# Side-chain swaps in a minibinder against a DUF3304 protein

The target is a DUF3304 domain-containing protein from Burkholderiaceae.

Target sequence: MDVLALNYSPWYIHTFSIVGPSGSGIRGGGPNVMPIQKNGRPSGGGAGVCCMSYPLEWQPFLKLTVRWLVDKKQDGKTPGYWYKAEDVRIARYDGANANEAWGIFLPGDRVRVMITDGNRNGGNNPNNRPADNDPYIAQGVIDEEWNQRYRKGGMQ

Starting binder: MRYRDFDLSKFDFEEFLLEFSRLFHFFRFSDDEDAVERAKRGYDEIVEEYFEKYNLTDKQKKQLKKMFKQMFEQFKKNMERRRRQ

This is the structural model for those sequences.
């Protein structure tokens, strides 16, 4: 399925990944996405990035890891920082109709992953901003390991 | 368990993303007129290196090439937006 994004945070998201448990084969990369617009609408929802593997049958205990590279300084010189959210759950979806994976970035370094299945009345509608008490929102933290690897391979 | 899309379990996808992130970071703030072309060459080199490293099937290569091309096109759009700000 294609991977898309919505960004309600004030920060530029350069890229992100969605990765399933070890050995699951669930891996996908997401597009970059501009910060939230001045009028309060999210950025994103445009062209996606193909393709992420996903289980055809929804699994209640499936947990994903989301990592994203975010630029909070926005000064053109300071490198961004990788954040991660572990144990990210996915709301139930109809695998026969599943078509897109969405990374939804929220203020306070939070993220929700949604798999859309055409059910506009369920929790799988990307047009609705998740409420702050949405049980599928995960808190991100700075990923020290990925930041070390990211900088290790960088410029001299 | 059944998976609809490409299985990436053998491919070090995380390291690949880190390589692309470094490439995009290096060029995204460049004022050089040929920065997009140089980024394109760097992108092609990373893709070729990883395809040789992991002995992927033709189907896997096609799917990854599509993903990488889409990621690069988003990088190009970002450079255009940055330069117009």
């Amino acid at each position: 399925m294609d991977v898309l994004a919505l960004n309600y945070s004030p920060w530029y998201i350069h890229t992100f990944s969605i990765v399933g448990p070890s050995g699951s084969g669930i891996r996908g990369g997401g597009p970059n996405v501009m910060p939230i617009q001045k009028n309060g609408r999210p950025s994103g929802g445009g062209a996606g990035v193909c393709c992420m593997s996903y289980p055809l049958e929804w699994q209640p205990f499936l947990k994903l890891t989301v990592r994203w590279l975010v630029d909070k300084k926005q000064d053109g010189k300071t490198p961004g920082y990788w954040y991660k959210a572990e144990d990210v759950r996915i709301a139930r979806y109809d695998g026969a109709n599943a078509n897109e994976a969405w990374g939804i970035f929220l203020p306070g370094d939070r993220v929700r992953v949604m798999i859309t299945d055409g059910n506009r009345n369920g929790g799988n509608n990307p047009n609705n901003r998740p409420a702050d008490n949405d049980p599928y929102i995960a808190q991100g933290v700075i990923d020290e390991e990925w930041n070390q690897r990211y900088r290790k391979g960088g410029m001299q | 368990m059944r998976y609809r899309d490409f299985d990436l379990s053998k491919f070090d996808f995380e390291e690949f993303l880190l390589e692309f992130s470094r490439l995009f970071h290096f060029f995204r703030f460049s004022d050089d007129e040929d920065a997009v072309e140089r980024a394109k060459r760097g992108y092609d080199e990373i893709v070729e290196e990883y395809f040789e490293k992991y002995n992927l099937t033709d189907k896997q290569k096609k799917q990854l090439k599509k993903m990488f091309k889409q990621m690069f096109e988003q990088f190009k759009k970002n450079m255009e937006r940055r330069r117009r700000q």

Every structure and effect described here rests on a computer prediction of the interface, not on measurement.

## Met1Ile

Q: What does Met1Ile do to the starting binder?

A: The modelled interaction stays about the same. In the binder's opening loop, methionine rests against target Gln59, and isoleucine adds Pro55 to no evident benefit. The starting design remains the running best.

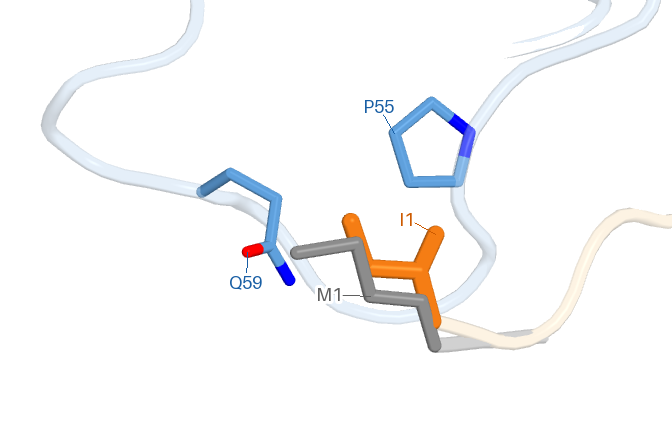
Met1Ile beside target Pro55 and Gln59, with the old side chain gray, the new one orange and target residues blue. The close-ups each come from a single predicted structure, whose polar contacts are dashed; the discussion ignores those that don't recur across predictions.

## Tyr3Met

Q: How does Tyr3Met, in the same loop, compare?

A: The modelled interaction hardly changes, so the swap is dropped. Methionine keeps tyrosine's contacts with target Ile26, Tyr54 and Pro55 and adds Ser53, suggesting that the ring is dispensable.

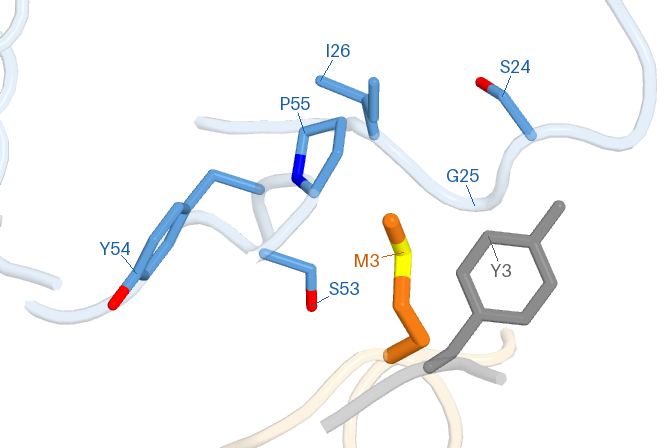
Tyr3Met near target Ile26, Ser53, Tyr54 and Pro55.

## His25Glu

Q: What follows from His25Glu in the binder's first helix?

A: The modelled interaction gets stronger, and this mutant becomes the running best. Histidine leans on target Pro79. Glutamate keeps that contact, lies against Tyr150, and hydrogen-bonds to Tyr150 and the Gly80 backbone. Its carboxylate is a good acceptor, which probably suits these donors.

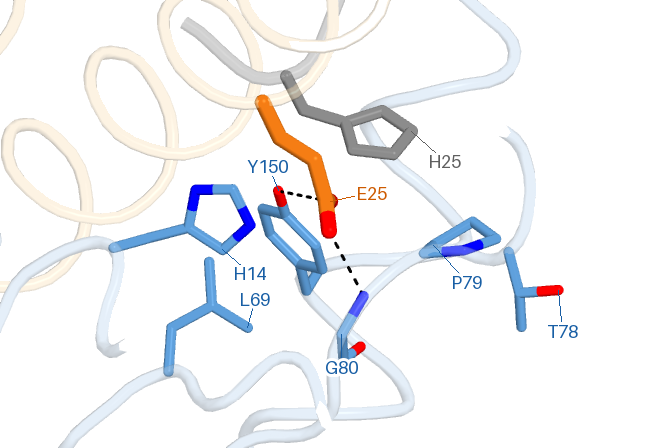
His25Glu with target Pro79, Gly80 and Tyr150.

## Glu25Leu

Q: What if that position then receives Glu25Leu?

A: The modelled interaction weakens, so Glu25 stays. Leucine touches target Pro79, Tyr150 and Gly154, but its hydrocarbon side chain cannot hydrogen-bond to Gly80 or Tyr150. Filling the space is apparently not enough.

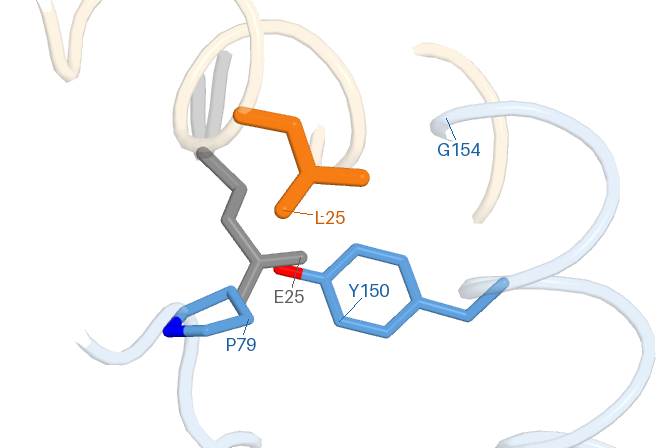
Glu25Leu with target Pro79, Tyr150 and Gly154.

## Arg22Lys

Q: How does Arg22Lys, one helical turn earlier, fare?

A: A weaker modelled interaction results, and arginine is retained. Both side chains lie against target Tyr150 and Gly153, but only arginine hydrogen-bonds to the backbone of Arg149 and Tyr150. Since the charge is unchanged, its broad guanidinium group, with several donors, is probably what matters.

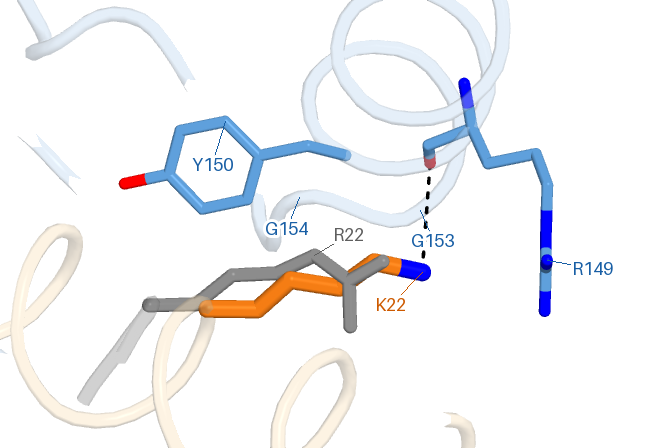
Arg22Lys with target Arg149, Tyr150 and Gly153.

## Phe29Tyr

Q: What is the effect of Phe29Tyr, in the loop after the first helix?

A: It strengthens the modelled interaction and is carried forward. Phenylalanine lies along the target loop from Gly76 to Pro79. Tyrosine instead touches Gln74 and Gly76 and hydrogen-bonds to Asp71. The added hydroxyl plausibly anchors the ring, although binder Arg28 loses its salt bridge to that aspartate.

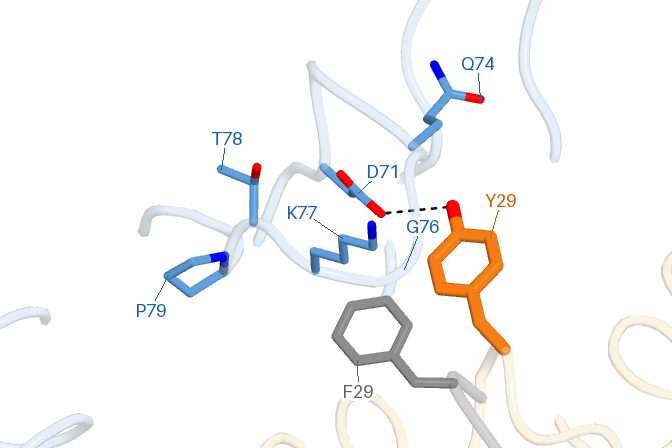
Phe29Tyr with target Asp71, Gln74, Gly76 and Pro79.

## Met1Asn, Leu17Ile, Glu25Arg and Gln74Asn

Q: What happens when Met1Asn, Leu17Ile, Glu25Arg and Gln74Asn come together?

A: The modelled interaction gets weaker, and none is kept. The binder shifts on the target, and its Asn1 lets go of target Pro55. Binder Ile17 still meets target Trp82 and Trp146, adding Ser17, while binder Asn74, in the third helix, stays by target Pro31 and Asn32.

Binder Arg25 trades glutamate's bond to target Gly80 for backbone bonds to Tyr150, Arg151 and Gly153. Replacing an acceptor with a donor may hurt here, but no single swap can be blamed.

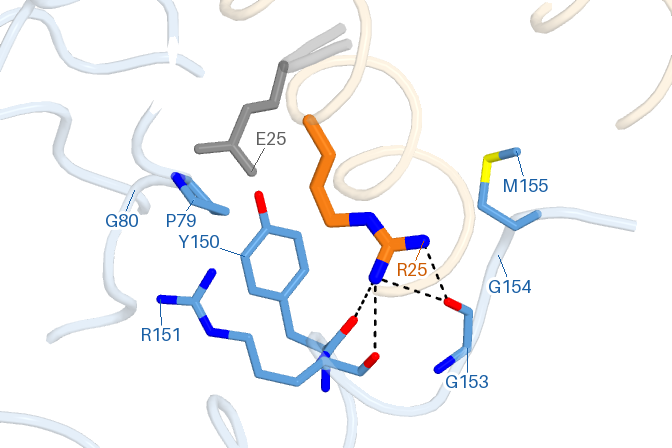
Glu25Arg with target Gly80, Tyr150, Arg151 and Gly153.

## Tyr3Leu

Q: Back in the opening loop, what does Tyr3Leu do?

A: It leaves the modelled interaction much as it was and is not adopted. Tyrosine now only grazes target Ser53, and leucine merely brushes Ser24 to Ile26 and Ser53 to Pro55. This position seems to contribute little.

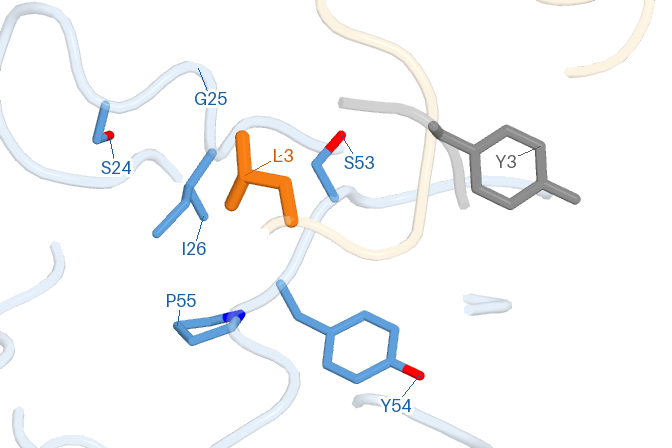
Tyr3Leu near target Ser24 to Ile26 and Ser53 to Pro55.

## Phe6Asn

Q: And Phe6Asn, further along that loop?

A: The modelled interaction grows stronger, giving a new running best. Neither side chain touches the target consistently, so direct contacts do not explain the gain. Elsewhere, binder Arg28 gains a hydrogen bond to target Tyr12, and binder Met67 reaches target Gly28.

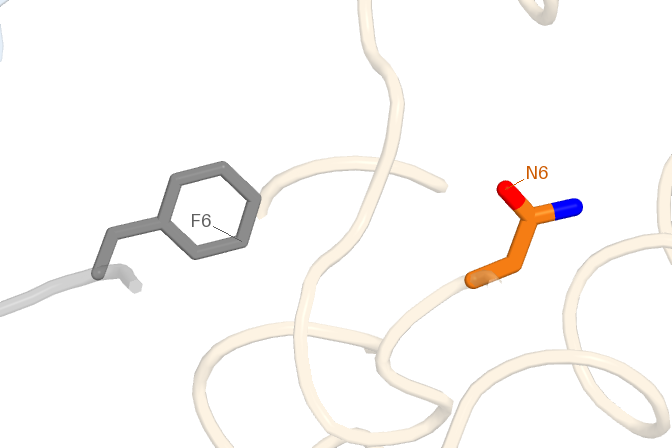
Phe6Asn, with no target residue close enough to be drawn.

## Phe13His

Q: What comes of Phe13His in the first helix?

A: The modelled interaction is weaker, and Phe13 stays. Both rings rest on target Arg27, but binder Met67 and Met71 lose contact with target Gly28 and Gly29. The smaller, more polar histidine may cover this strand less well.

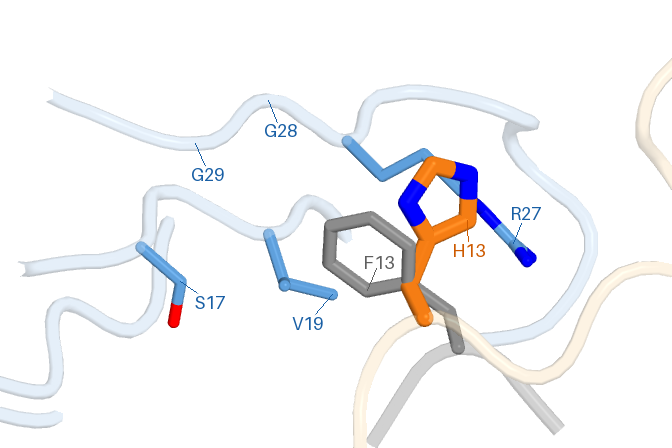
Phe13His with target Arg27, Gly28 and Gly29.

## Phe13Leu

Q: How does Phe13Leu perform at the same position?

A: This mutant also has a weaker modelled interaction and is discarded. Leucine still meets target Arg27, while binder Leu17 and Ser21 lose touch with target Trp82 and Tyr150, respectively. Taken with histidine, this suggests that the site prefers a ring that is both large and nonpolar.

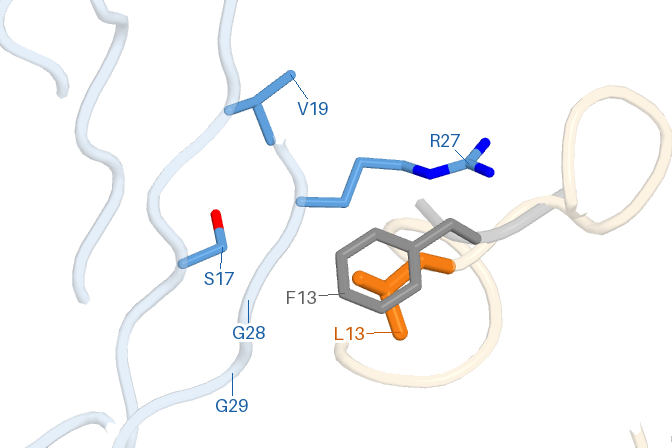
Phe13Leu with target Val19, Arg27 and Gly28.

## Phe75Glu

Q: What does Phe75Glu in the third helix bring?

A: The modelled interaction gets much weaker, so the swap is dropped. Phenylalanine only skims target Asn32, and glutamate skims His14 and Asn32, yet the binder repositions and its Glu14 loses a salt bridge to target Arg149. Phe75 may support the binder's own fold, which a charge could disturb.

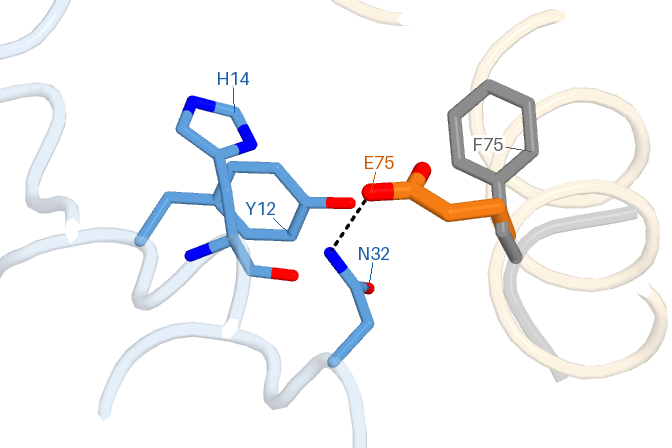
Phe75Glu near target His14 and Asn32.

## Leu18Trp

Q: What happens with Leu18Trp in the first helix?

A: A far weaker modelled interaction follows, and Leu18 stays. Leucine nestles among target Trp82, Trp146, Arg149 and Tyr150, whereas tryptophan keeps only Trp82 and Tyr150. The binder moves, and its Leu17 leaves the target's tryptophans. The indole is probably too bulky for this largely aromatic patch.

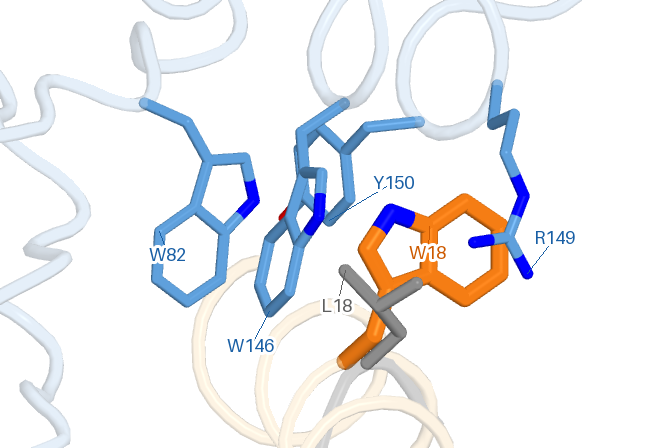
Leu18Trp with target Trp82, Trp146, Arg149 and Tyr150.

## Arg2Leu, Tyr3Gln, Leu17Ile and Arg28Phe

Q: What is the joint effect of Arg2Leu, Tyr3Gln, Leu17Ile and Arg28Phe?

A: Together they make the modelled interaction stronger, and all enter the running best. Binder positions 2 and 3 have no lasting target contact before or after, and Ile17 keeps leucine's contacts with target Trp82 and Trp146.

Binder Phe28, in the first helix, gives up arginine's hydrogen bond to target Tyr12 but still lies against Tyr12 and His14. Ring-to-ring contact could help, though the credit belongs to the set.

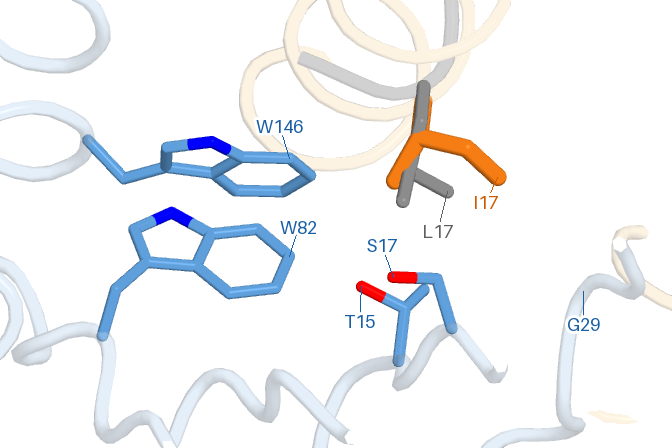
Leu17Ile with target Ser17, Trp82 and Trp146.

## Glu14Asp

Q: How does Glu14Asp, in the first helix, turn out?

A: The modelled interaction holds roughly steady, and Glu14 is retained. The shorter aspartate still touches target Trp146 but loses glutamate's salt bridges to Arg67 and Arg149. Those pairings may add less than their appearance suggests.

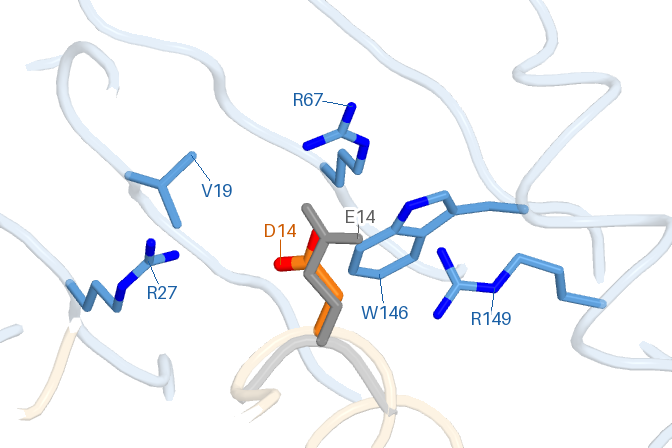
Glu14Asp with target Arg67, Trp146 and Arg149.

## Tyr29Arg

Q: What results from Tyr29Arg, just past that helix?

A: The modelled interaction becomes weaker, so Tyr29 stays. Tyrosine now contacts target Tyr12, His14, Asp71, Gln74 and Gly76, hydrogen-bonding to His14 and Asp71. Arginine keeps only Gly76 and bonds to the backbone of Lys77 and Thr78, without pairing with Asp71. Given phenylalanine's earlier showing, the site seems to favor a ring bearing a hydroxyl.

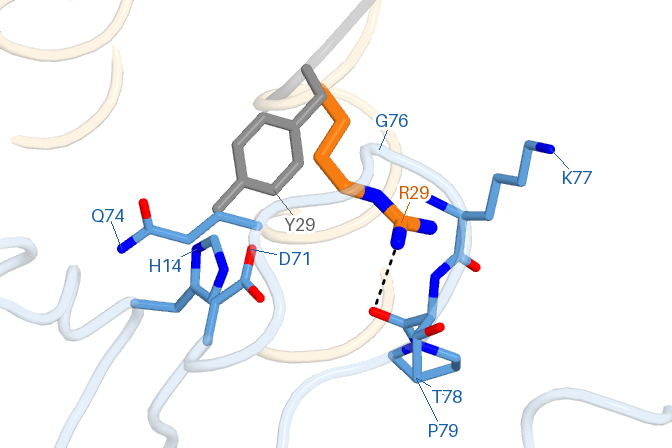
Tyr29Arg with target His14, Asp71, Gly76, Lys77 and Thr78.

## The overall best design

The best design carries Arg2Leu, Tyr3Gln, Phe6Asn, Leu17Ile, His25Glu, Arg28Phe and Phe29Tyr. Its modelled interaction is far stronger than the starting binder's, and its interface is predicted with confidence.

Final binder: MLQRDNDLSKFDFEEFILEFSRLFEFFFYSDDEDAVERAKRGYDEIVEEYFEKYNLTDKQKKQLKKMFKQMFEQFKKNMERRRRQ

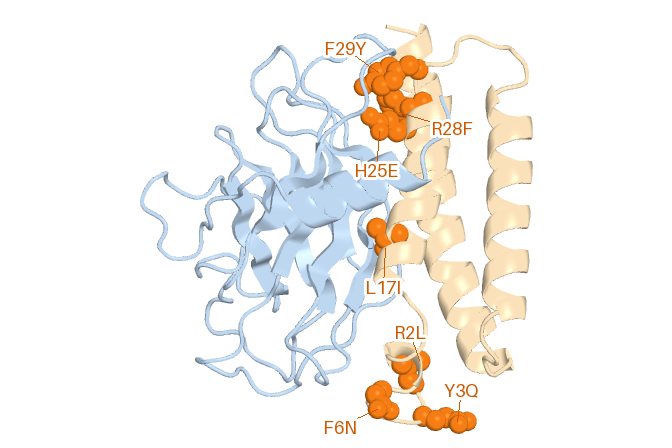
The final complex, with the target pale blue, the binder pale orange and side chains that differ from the start as orange spheres.

## What this target wants

The predictions favor an interface built on the binder's first helix. Its nonpolar positions are best filled by phenylalanine at 13, over target Arg27, and medium-sized aliphatic side chains at 17 and 18, against target Trp82 and Trp146. Binder Phe28 fits beside target Tyr12 and His14, though it is never tested alone.

The favored polar groups are binder Arg22, bonding to the backbone of target Arg149 and Tyr150; binder Glu25, bonding to target Gly80 and Tyr150 despite the like charge of nearby Asp71; and binder Tyr29, bonding to target His14 and Asp71. In the third helix, binder Met67 and Met71, both unvaried, add contact with target Val49.

Binder positions 1 and 3 look tolerant, position 14 accepts either acidic residue, and asparagine outdoes phenylalanine at 6 for unclear reasons. The predictions argue against histidine or leucine at 13, lysine at 22, leucine at 25 and arginine at 29, and most strongly against tryptophan at 18 or glutamate at 75.